# Reading a nanobody interface, one variant at a time

The target is an archaeal TFIIS-type domain-containing protein, possibly just one domain of it. The binding site is mostly loop, with a contribution from one strand.

Target sequence: MGRRKRRVVRVVKKRLPKVLLCPKCGVISVRVVTSKSEEANKVKFKVVCGSCGLNKEYIYERKLEYIDVYNRFVDEITKGVTV

Starting nanobody (VHH): QVKLQESGGGLVQPGGSLRLSCASSVPISNFDADGWYRQAPGKQRELVAGILDGDRIIYADSVKGRFTISRDDAKNTVFLQMNSLTTEDTAVYYCNAVFLYDDEMYNYWGQGTQVTVSS

Predicted starting complex, target first:
Amino acid sequence: MGRRKRRVVRVVKKRLPKVLLCPKCGVISVRVVTSKSEEANKVKFKVVCGSCGLNKEYIYERKLEYIDVYNRFVDEITKGVTV
Amino acid sequence: QVKLQESGGGLVQPGGSLRLSCASSVPISNFDADGWYRQAPGKQRELVAGILDGDRIIYADSVKGRFTISRDDAKNTVFLQMNSLTTEDTAVYYCNAVFLYDDEMYNYWGQGTQVTVSS
């Protein structure tokens, strides 16, 4: 409880969903998991569907948000083309 | 083991309403995602309505404005209110729940409840 008041501020908490819609099987069962990369300042992301087993791995800079990785995954699966 | 039990299905005339219930053997506050899916004969299962653990509710386009998903944590039950039903809504409706524990994802399905819209 160290919060300081300033003017009338409405604090809005936004949380990214931990489980997301799978673009292949249509079940809400996709998660984005991060782990350390061997290289400093890089982060490995694993995107896995717990329903159909579809998965991909990505290595990016640490500053990426989960939703950006998920959107890449969706684009790759629905378009059939990777960048 | 988590058990999900659907109820509330049945036969209804076009334009009618039904309310489906999905009772859980464990607290639904533990779910990271839950929702309703349906499968009509000869078709693939499709999402009808879902709740993601961020207060995000999503609906299939075909049911927006007619169906409402909701939860009652005290009753450990997820509901689907279905209004203005048409014959295209005839299907077996399944509830699904997903929760994360440690590095594992657990995915549970109910047995389904039949909804038939026919005059």

Residues are numbered sequentially along each chain, not by an antibody scheme. Every structure and every effect on binding comes from computation, not experiment.

At the outset, the nanobody's framework residues Tyr37 and Leu47, with Leu52 of CDR2, cover a hydrophobic patch that includes target Pro17, Val27 and Ile28. CDR3 lies over target Val19, Ser29 and Arg31. Each variant is built from, and compared with, the best design so far, called the parent sequence.

## 1. p.Asn107Phe

Asn107, in CDR3, only grazes target Val27, Ser29, Gly50 and Ser51. Is the binder improved by p.Asn107Phe?

It appears so: predicted binding improves, and this becomes the parent sequence. Phe107 packs against target Ser29, Gly50 and Ser51, probably because a broad ring can cover small residues that asparagine hardly reaches. Elsewhere, binder Asp55 gains a salt bridge to target Arg15, while binder Ala33 leaves target Val19.

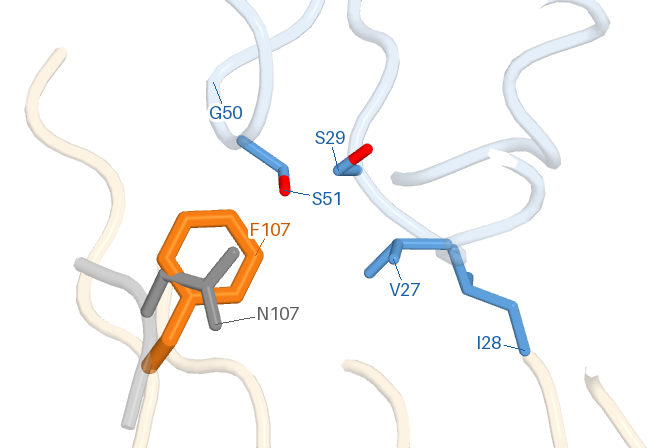
Binder p.Asn107Phe beside target Val27, Ser29, Gly50 and Ser51, with the old side chain gray, the new one orange and target residues blue. In every panel, a dashed line is a polar contact in that particular model; a bond that most other predictions lack is treated as absent in the text.

## 2. p.Gly50Ser, p.Leu100Phe and p.Asp103Leu

Gly50, in the binder's CDR2, skims target Ile28. In CDR3, Leu100 rests on target Lys18, Val19 and Arg31, and Asp103 brushes that arginine. How does this variant stack up against the parent sequence?

Behind it, in predicted binding. Each new residue keeps much the same contacts, but the bridge from binder Asp55 to target Arg15 disappears. The contacts do not single out a responsible substitution.

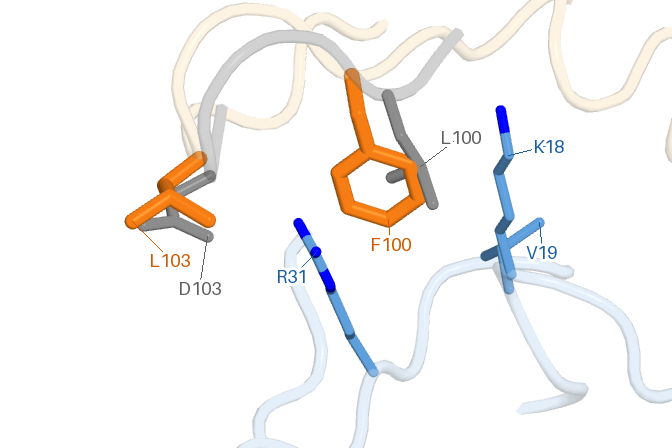
Binder p.Leu100Phe and p.Asp103Leu with target Lys18, Val19 and Arg31.

## 3. p.Asp103Glu and p.Met105Gln

In CDR3, Asp103 lightly touches target Arg31, and Met105 lies across target Val19, Ser29 and Arg31. Would these substitutions be worth keeping?

No, predicted binding declines sharply. No reliable pose emerges. A polar amide may be a poor replacement for methionine against valine, though the longer acid at 103 could also contribute.

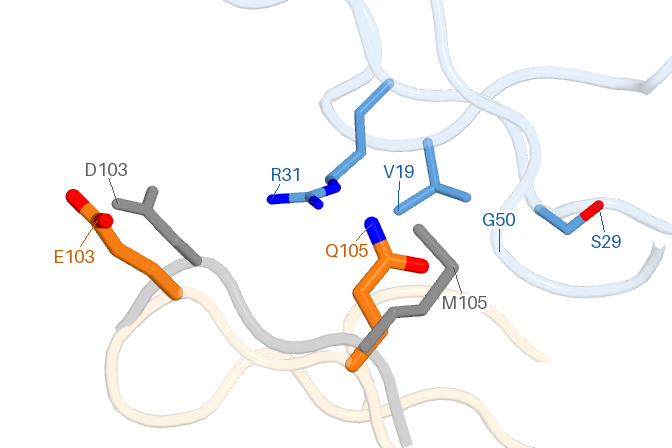
Binder p.Met105Gln and p.Asp103Glu laid onto the parent's pose, with target Val19, Ser29 and Arg31.

## 4. p.Arg56Thr and p.Met105Leu

Arg56, in CDR2, hydrogen-bonds to the backbone of target Arg15 and leans on target Pro17. Met105 covers target Val19, Ser29 and Arg31. Is this variant a stronger binder than the parent sequence, or a weaker one?

A stronger one, as modelled, and both substitutions carry forward. Leu105 keeps methionine's partners, while Thr56 just skims the proline. Binder Asp103 gains a salt bridge to target Arg31, although binder Asp55 loses target Arg15 and binder Leu100 loses target Val19. The less flexible leucine may settle CDR3, or removing an arginine may suit this basic target; the two effects are not separated.

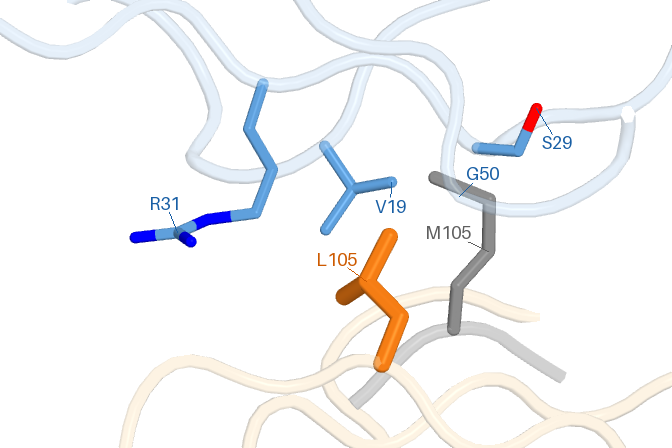
Binder p.Met105Leu with target Val19, Ser29, Arg31 and Gly50.

## 5. p.Asp34Arg, p.Leu52Gly and p.Phe107Leu

Asp34, in CDR1, grazes target Ile28. Leu52 packs against target Pro17 and Ile28, and Phe107 against target Ser29, Gly50 and Ser51. With all three replaced, would the nanobody become a poorer binder?

Yes, a poorer one is predicted. Arg34 and Gly52 make no lasting contact, and Leu107 no longer reaches target Ser29. Binder Asp32 trades its salt bridge to target Lys18 for packing on target Val19, and binder Leu100 swaps target Arg31 for that same valine. Lost hydrophobic coverage is a plausible cause, though no substitution is isolated.

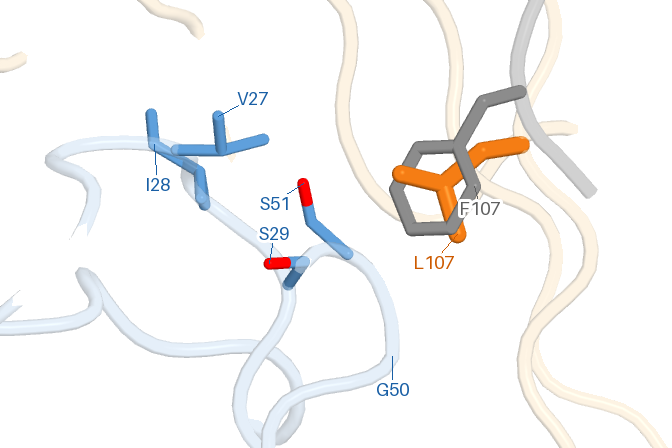
Binder p.Phe107Leu with target Val27, Ile28, Ser29, Gly50 and Ser51.

## 6. p.Asp34Tyr and p.Asp53Phe

Asp34 hardly touches target Ile28, while Asp53, in CDR2, sits against target Pro17. In which direction do these two aromatic substitutions shift affinity?

Downward; affinity is expected to drop. Tyr34 remains marginal, and Phe53 lies against target Arg15 instead. The salt bridges from binder Asp32 to target Lys18 and from binder Asp103 to target Arg31 both vanish. Removing two acids may weaken attraction to this positively charged surface.

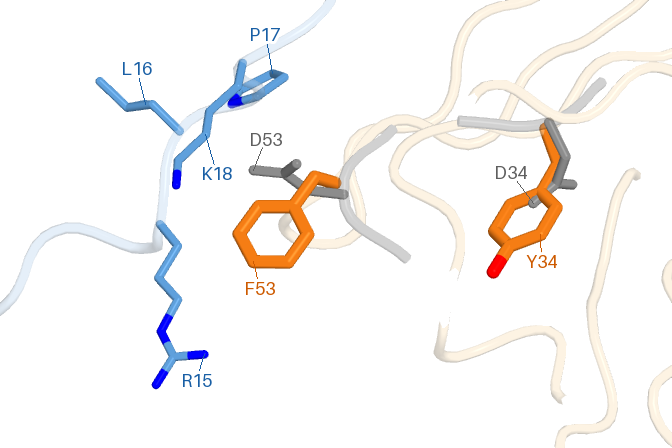
Binder p.Asp53Phe and p.Asp34Tyr, with target Arg15, Leu16, Pro17 and Lys18.

## 7. p.Asp34Phe

Here Asp34, with its faint contact to target Ile28, changes alone. Does phenylalanine improve the binder?

It appears not; predicted binding is about the same, and the parent sequence stays. Phe34 also just grazes the isoleucine, so this position seems too peripheral for a ring to matter. That casts suspicion on position 53 in the previous variant.

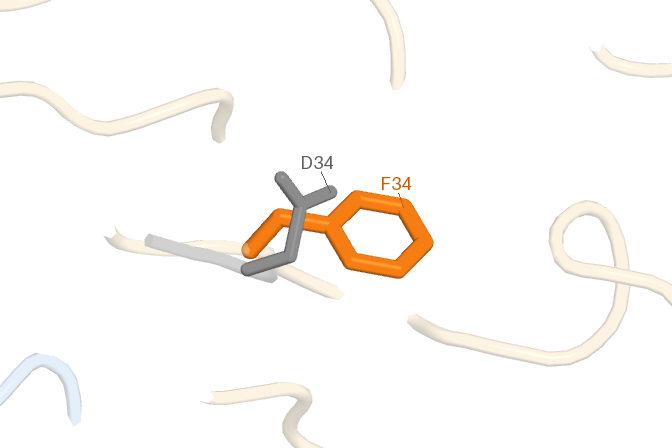
Binder p.Asp34Phe, with no target residue close enough to be drawn.

## 8. p.Gly50Leu

The binder's Gly50 makes only glancing contact with target Ile28. How does p.Gly50Leu compare with the parent sequence?

It falls far behind in predicted binding, and the complex has no dependable pose. Glycine may leave room that target Ile28 needs in order to nestle between binder Leu47 and Leu52. A light contact need not mean there is space to fill.

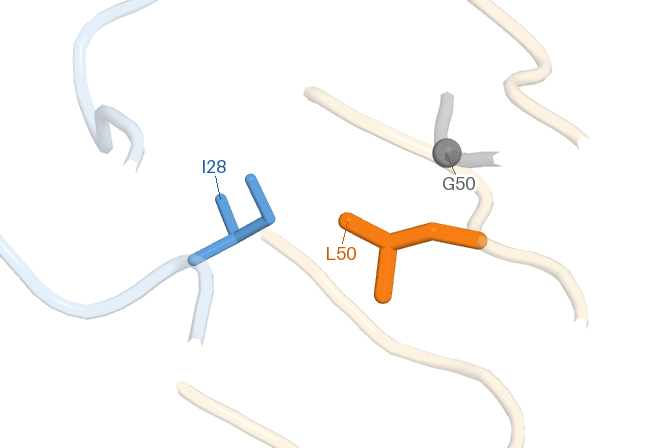
Binder p.Gly50Leu with target Ile28.

## 9. p.Ala33Pro

Ala33, in CDR1, lies at the edge of target Ile28. Would p.Ala33Pro be worth adopting?

No, modelled binding declines steeply. Pro33 has no consistent target contact, and the nanobody docks differently. Proline restricts the backbone and removes an amide hydrogen, which may distort this part of the binding face.

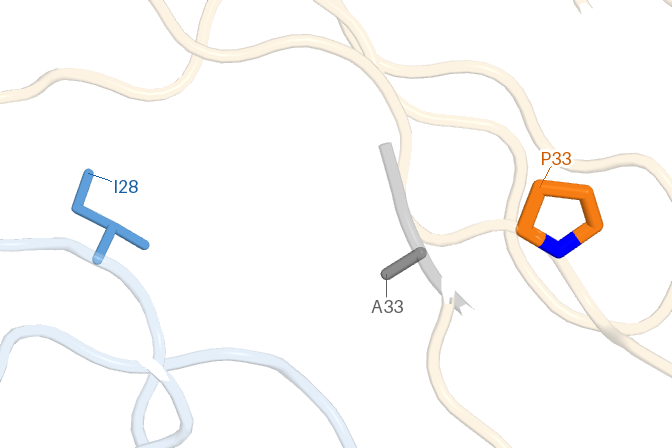
Binder p.Ala33Pro with target Ile28.

## 10. p.Gly50Ser, p.Leu52Val and p.Asp103Thr

Binder Gly50 skims target Ile28, and Leu52 covers target Pro17 and Ile28. Asp103 holds target Arg31 through a backbone hydrogen bond and a salt bridge. Which better describes this variant, stronger or weaker?

Much weaker, by prediction. Ser50 and Val52 keep their predecessors' partners, while Thr103 retains only the backbone bond. Binder Leu47 loses target Leu21, and binder Leu105 loses target Val19. Lost charge pairing and looser packing may add together.

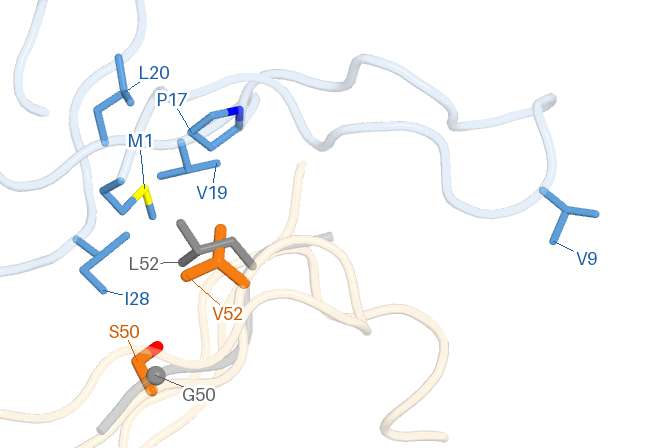
Binder p.Leu52Val and p.Gly50Ser, with target residues including Pro17, Val19, Leu20 and Ile28.

## 11. p.Gly50Pro

Suppose the binder's Gly50, which scarcely meets target Ile28, becomes proline. Would the nanobody be a poorer binder?

Yes, a far poorer one in the model. Pro50 does pack against target Ile28, as binder Ala33 now does, but binder Leu47 loses that residue. Binder Asp53 also leaves target Pro17, and Phe107 leaves target Ser51. The new contact seems to displace better ones, and proline may strain the backbone too.

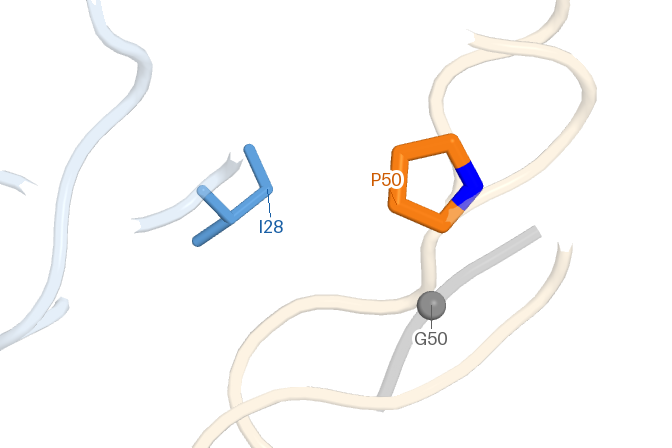
Binder p.Gly50Pro with target Ile28.

## 12. p.Gly50Val, p.Asp55Glu and p.Leu100Tyr

In CDR2, Gly50 brushes target Ile28 and Asp55 now has no stable partner. In CDR3, Leu100 lies against target Lys18 and Arg31. Which way does affinity move when all three change?

Downward, and predicted affinity falls a long way. No trustworthy pose is found. Val50 is the natural suspect, given the effects of leucine and proline there, but the other substitutions are not cleared.

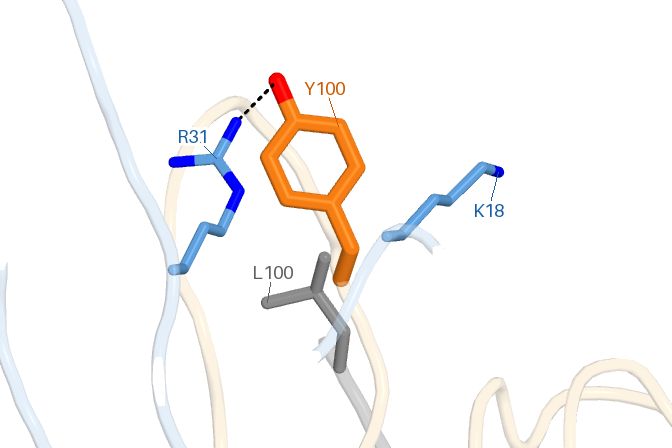
Binder p.Leu100Tyr with target Lys18 and Arg31.

## 13. p.Asp34Trp and p.Asp103Trp

Asp34 grazes target Ile28, while Asp103 makes its salt bridge and backbone hydrogen bond with target Arg31. Is the binder improved by two tryptophans?

It appears not; computed binding worsens. Trp34 stays peripheral. Trp103 keeps the backbone bond and reaches target Val33, but cannot form a salt bridge. Binder Ile58 gains target Ile28, while binder Asp32 loses target Lys18 and Phe107 loses target Ser51. The added packing apparently fails to repay the lost charge pairs.

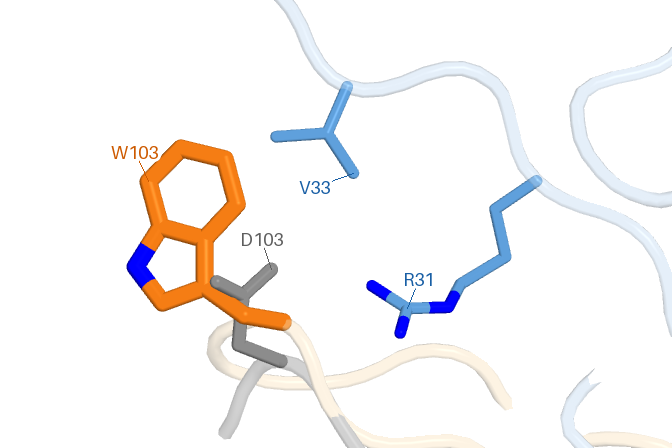
Binder p.Asp103Trp with target Arg31 and Val33.

## 14. p.Asp103Trp

Now Asp103, the partner of target Arg31, is replaced alone. Where does this variant stand against the parent sequence?

Behind it, according to the prediction. The backbone hydrogen bond survives, the salt bridge goes, and no other contact changes. This is the cleanest evidence that the negative charge at 103 matters.

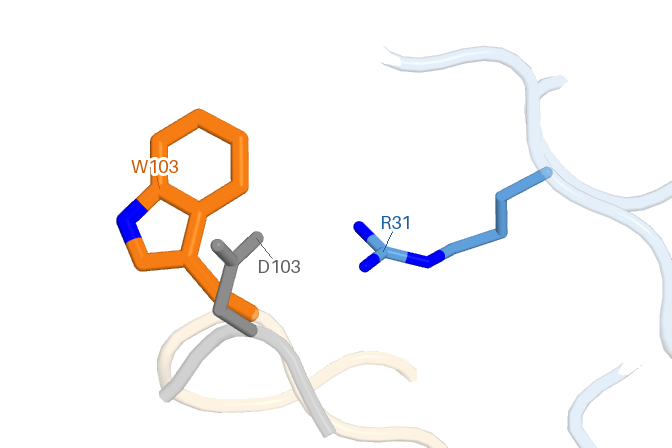
Binder p.Asp103Trp with target Arg31.

## 15. p.Ile57Leu, p.Phe99Arg and p.Glu104Arg

Ile57 in CDR2, and Phe99 and Glu104 in CDR3, have no persistent contact with the target. Would replacing them be worthwhile?

Yes, predicted binding improves, and all three substitutions enter the parent sequence. None of the new side chains engages the target steadily, but neighbouring binder Ile58 now packs against target Ile28. An indirect effect on loop shape is possible. The contacts do not show which substitution helps, or why added positive charge is tolerated with so basic a target.

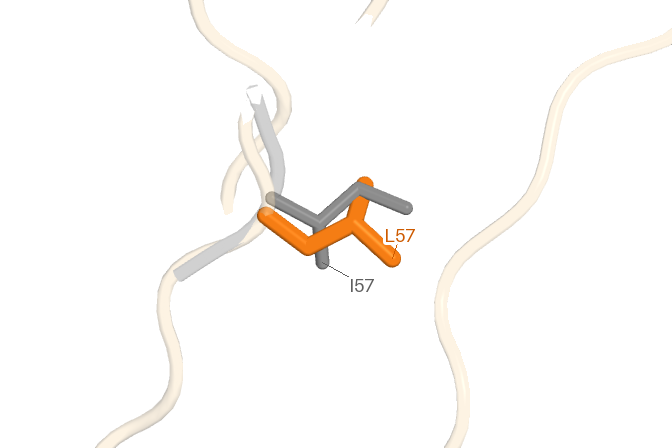
Binder p.Ile57Leu, with no target residue close enough to be drawn.

## 16. p.Ala33Phe

Ala33 of CDR1 still only skims target Ile28. Does p.Ala33Phe make a stronger binder or a weaker one?

A weaker one, as computed. Phe33 packs against target Ile28, but binder Ile58 loses that contact and binder Leu47 loses target Leu21. The ring probably crowds an already well-surrounded residue.

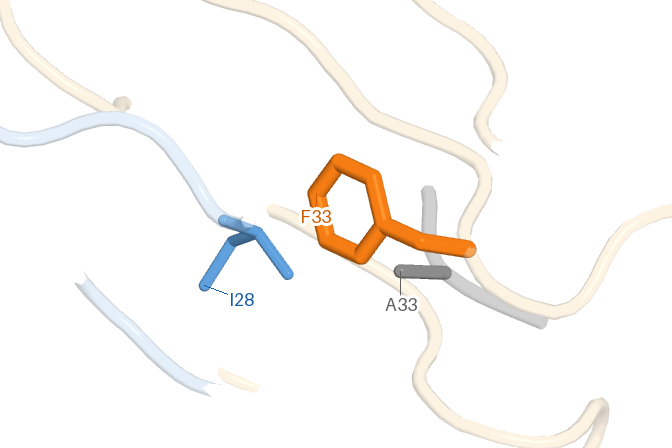
Binder p.Ala33Phe with target Ile28.

## 17. p.Asp53Tyr

Asp53 rests on target Pro17 and hydrogen-bonds to the backbone of target Lys18. With tyrosine there, would the nanobody bind more poorly?

Yes, poorer binding is predicted. Tyr53 turns to target Arg15, packing and hydrogen-bonding there. Binder Ile58 gains target Leu21, but binder Asp32 loses its bridge to target Lys18. As with phenylalanine, a ring at 53 seems to give up a better grip on the target's Pro17–Lys18 segment.

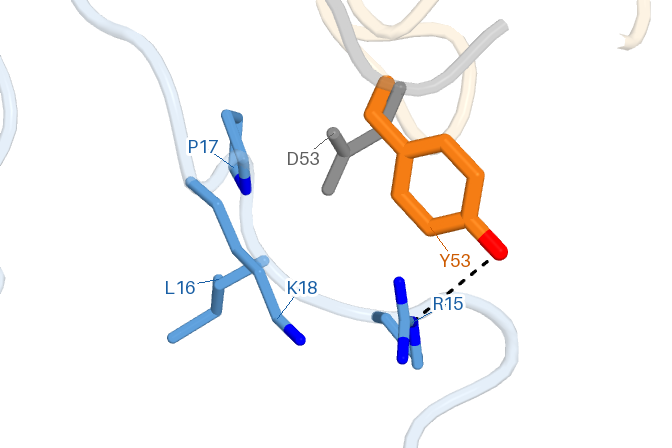
Binder p.Asp53Tyr with target Arg15, Leu16, Pro17 and Lys18.

## 18. p.Gly50Tyr and p.Phe107Tyr

Binder Gly50 brushes target Ile28, and Phe107 covers target Ser29 and Gly50. In which direction do two tyrosines shift affinity?

Downward; the expected drop is large. Tyr50 presses on target Ile28, while Tyr107 moves to target Val27 and hydrogen-bonds to the backbone of target Ile28. Binder Tyr37 exchanges packing on target Val27 for a bond to the backbone of target Gly26, and binder Leu47 and Ile58 lose target Leu21 and Ile28, respectively. Crowding at binder position 50 would fit earlier results, but Tyr107 is not tested alone.

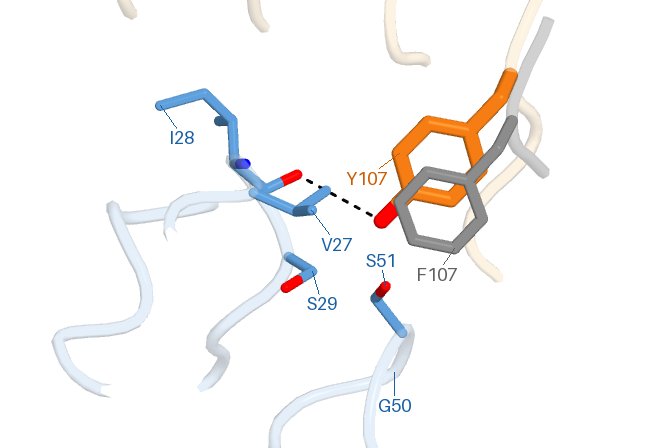
Binder p.Phe107Tyr with target Val27, Ile28, Ser29, Gly50 and Ser51.

## 19. p.Leu100Pro and p.Leu105Ser

In CDR3, Leu100 packs against target Lys18 and Arg31, and Leu105 against target Val19, Ser29 and Arg31. Is the binder improved by proline and serine in their places?

It appears not; predicted binding worsens greatly. The pose shifts, Pro100 loses steady contact, and Ser105 offers only a hydrogen bond to target Arg31. Binder Asp103 loses its backbone bond to that arginine, and binder Asp32 and Leu47 lose target Lys18 and Leu21, respectively. The leucines together probably brace CDR3 against the target.

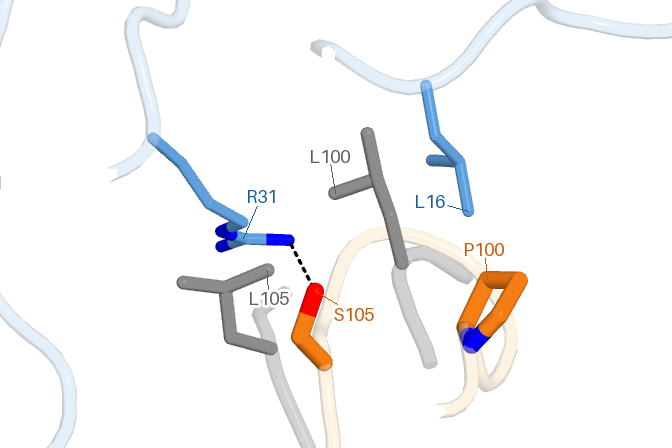
Binder p.Leu105Ser and p.Leu100Pro with target Leu16 and Arg31, the parent laid onto the variant's pose.

## What this target wants from a binder

The best design is variant 15, which carries p.Arg56Thr, p.Ile57Leu, p.Phe99Arg, p.Glu104Arg, p.Met105Leu and p.Asn107Phe. It is predicted to bind far better than the starting nanobody, with moderate confidence in the modelled interface.

Final sequence: QVKLQESGGGLVQPGGSLRLSCASSVPISNFDADGWYRQAPGKQRELVAGILDGDTLIYADSVKGRFTISRDDAKNTVFLQMNSLTTEDTAVYYCNAVRLYDDRLYFYWGQGTQVTVSS

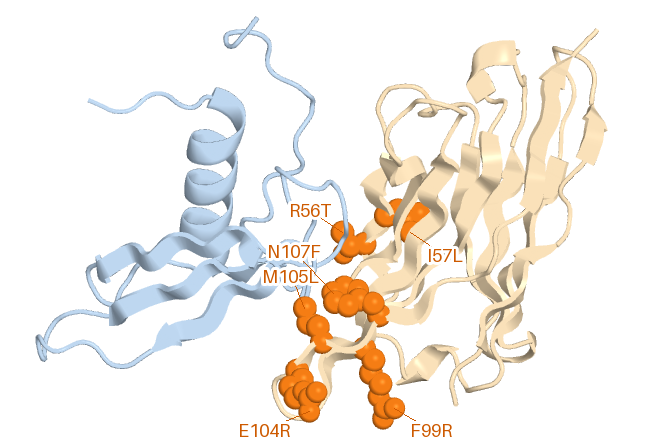
The final complex, with the target pale blue, the binder pale orange and side chains that differ from the start as orange spheres.

The predictions favor a snug hydrophobic cradle for target Ile28, built from binder Leu47, Leu52 and Ile58. Binder Tyr37 bonds to that residue's backbone and covers target Val27. In CDR3, they favor aliphatic side chains at 98, 100 and 105 over target Lys18, Val19 and Arg31, and phenylalanine at 107 over target Ser29 and Gly50. Of these, Tyr37, Leu47, Ile58 and Val98 are never varied, so their roles rest on modelled contacts alone.

Around that packing, the predictions favor well-placed aspartates: binder Asp103 paired with target Arg31, Asp53 against the target's Pro17–Lys18 segment, and the unvaried Asp32 paired with target Lys18.

They also favor keeping glycine at binder position 50 and alanine at 33, while a ring at 34 offers no gain. The changes to avoid are bulk or proline beside target Ile28, aromatic replacements for Asp53 or Asp103, and probably polar residues at 105.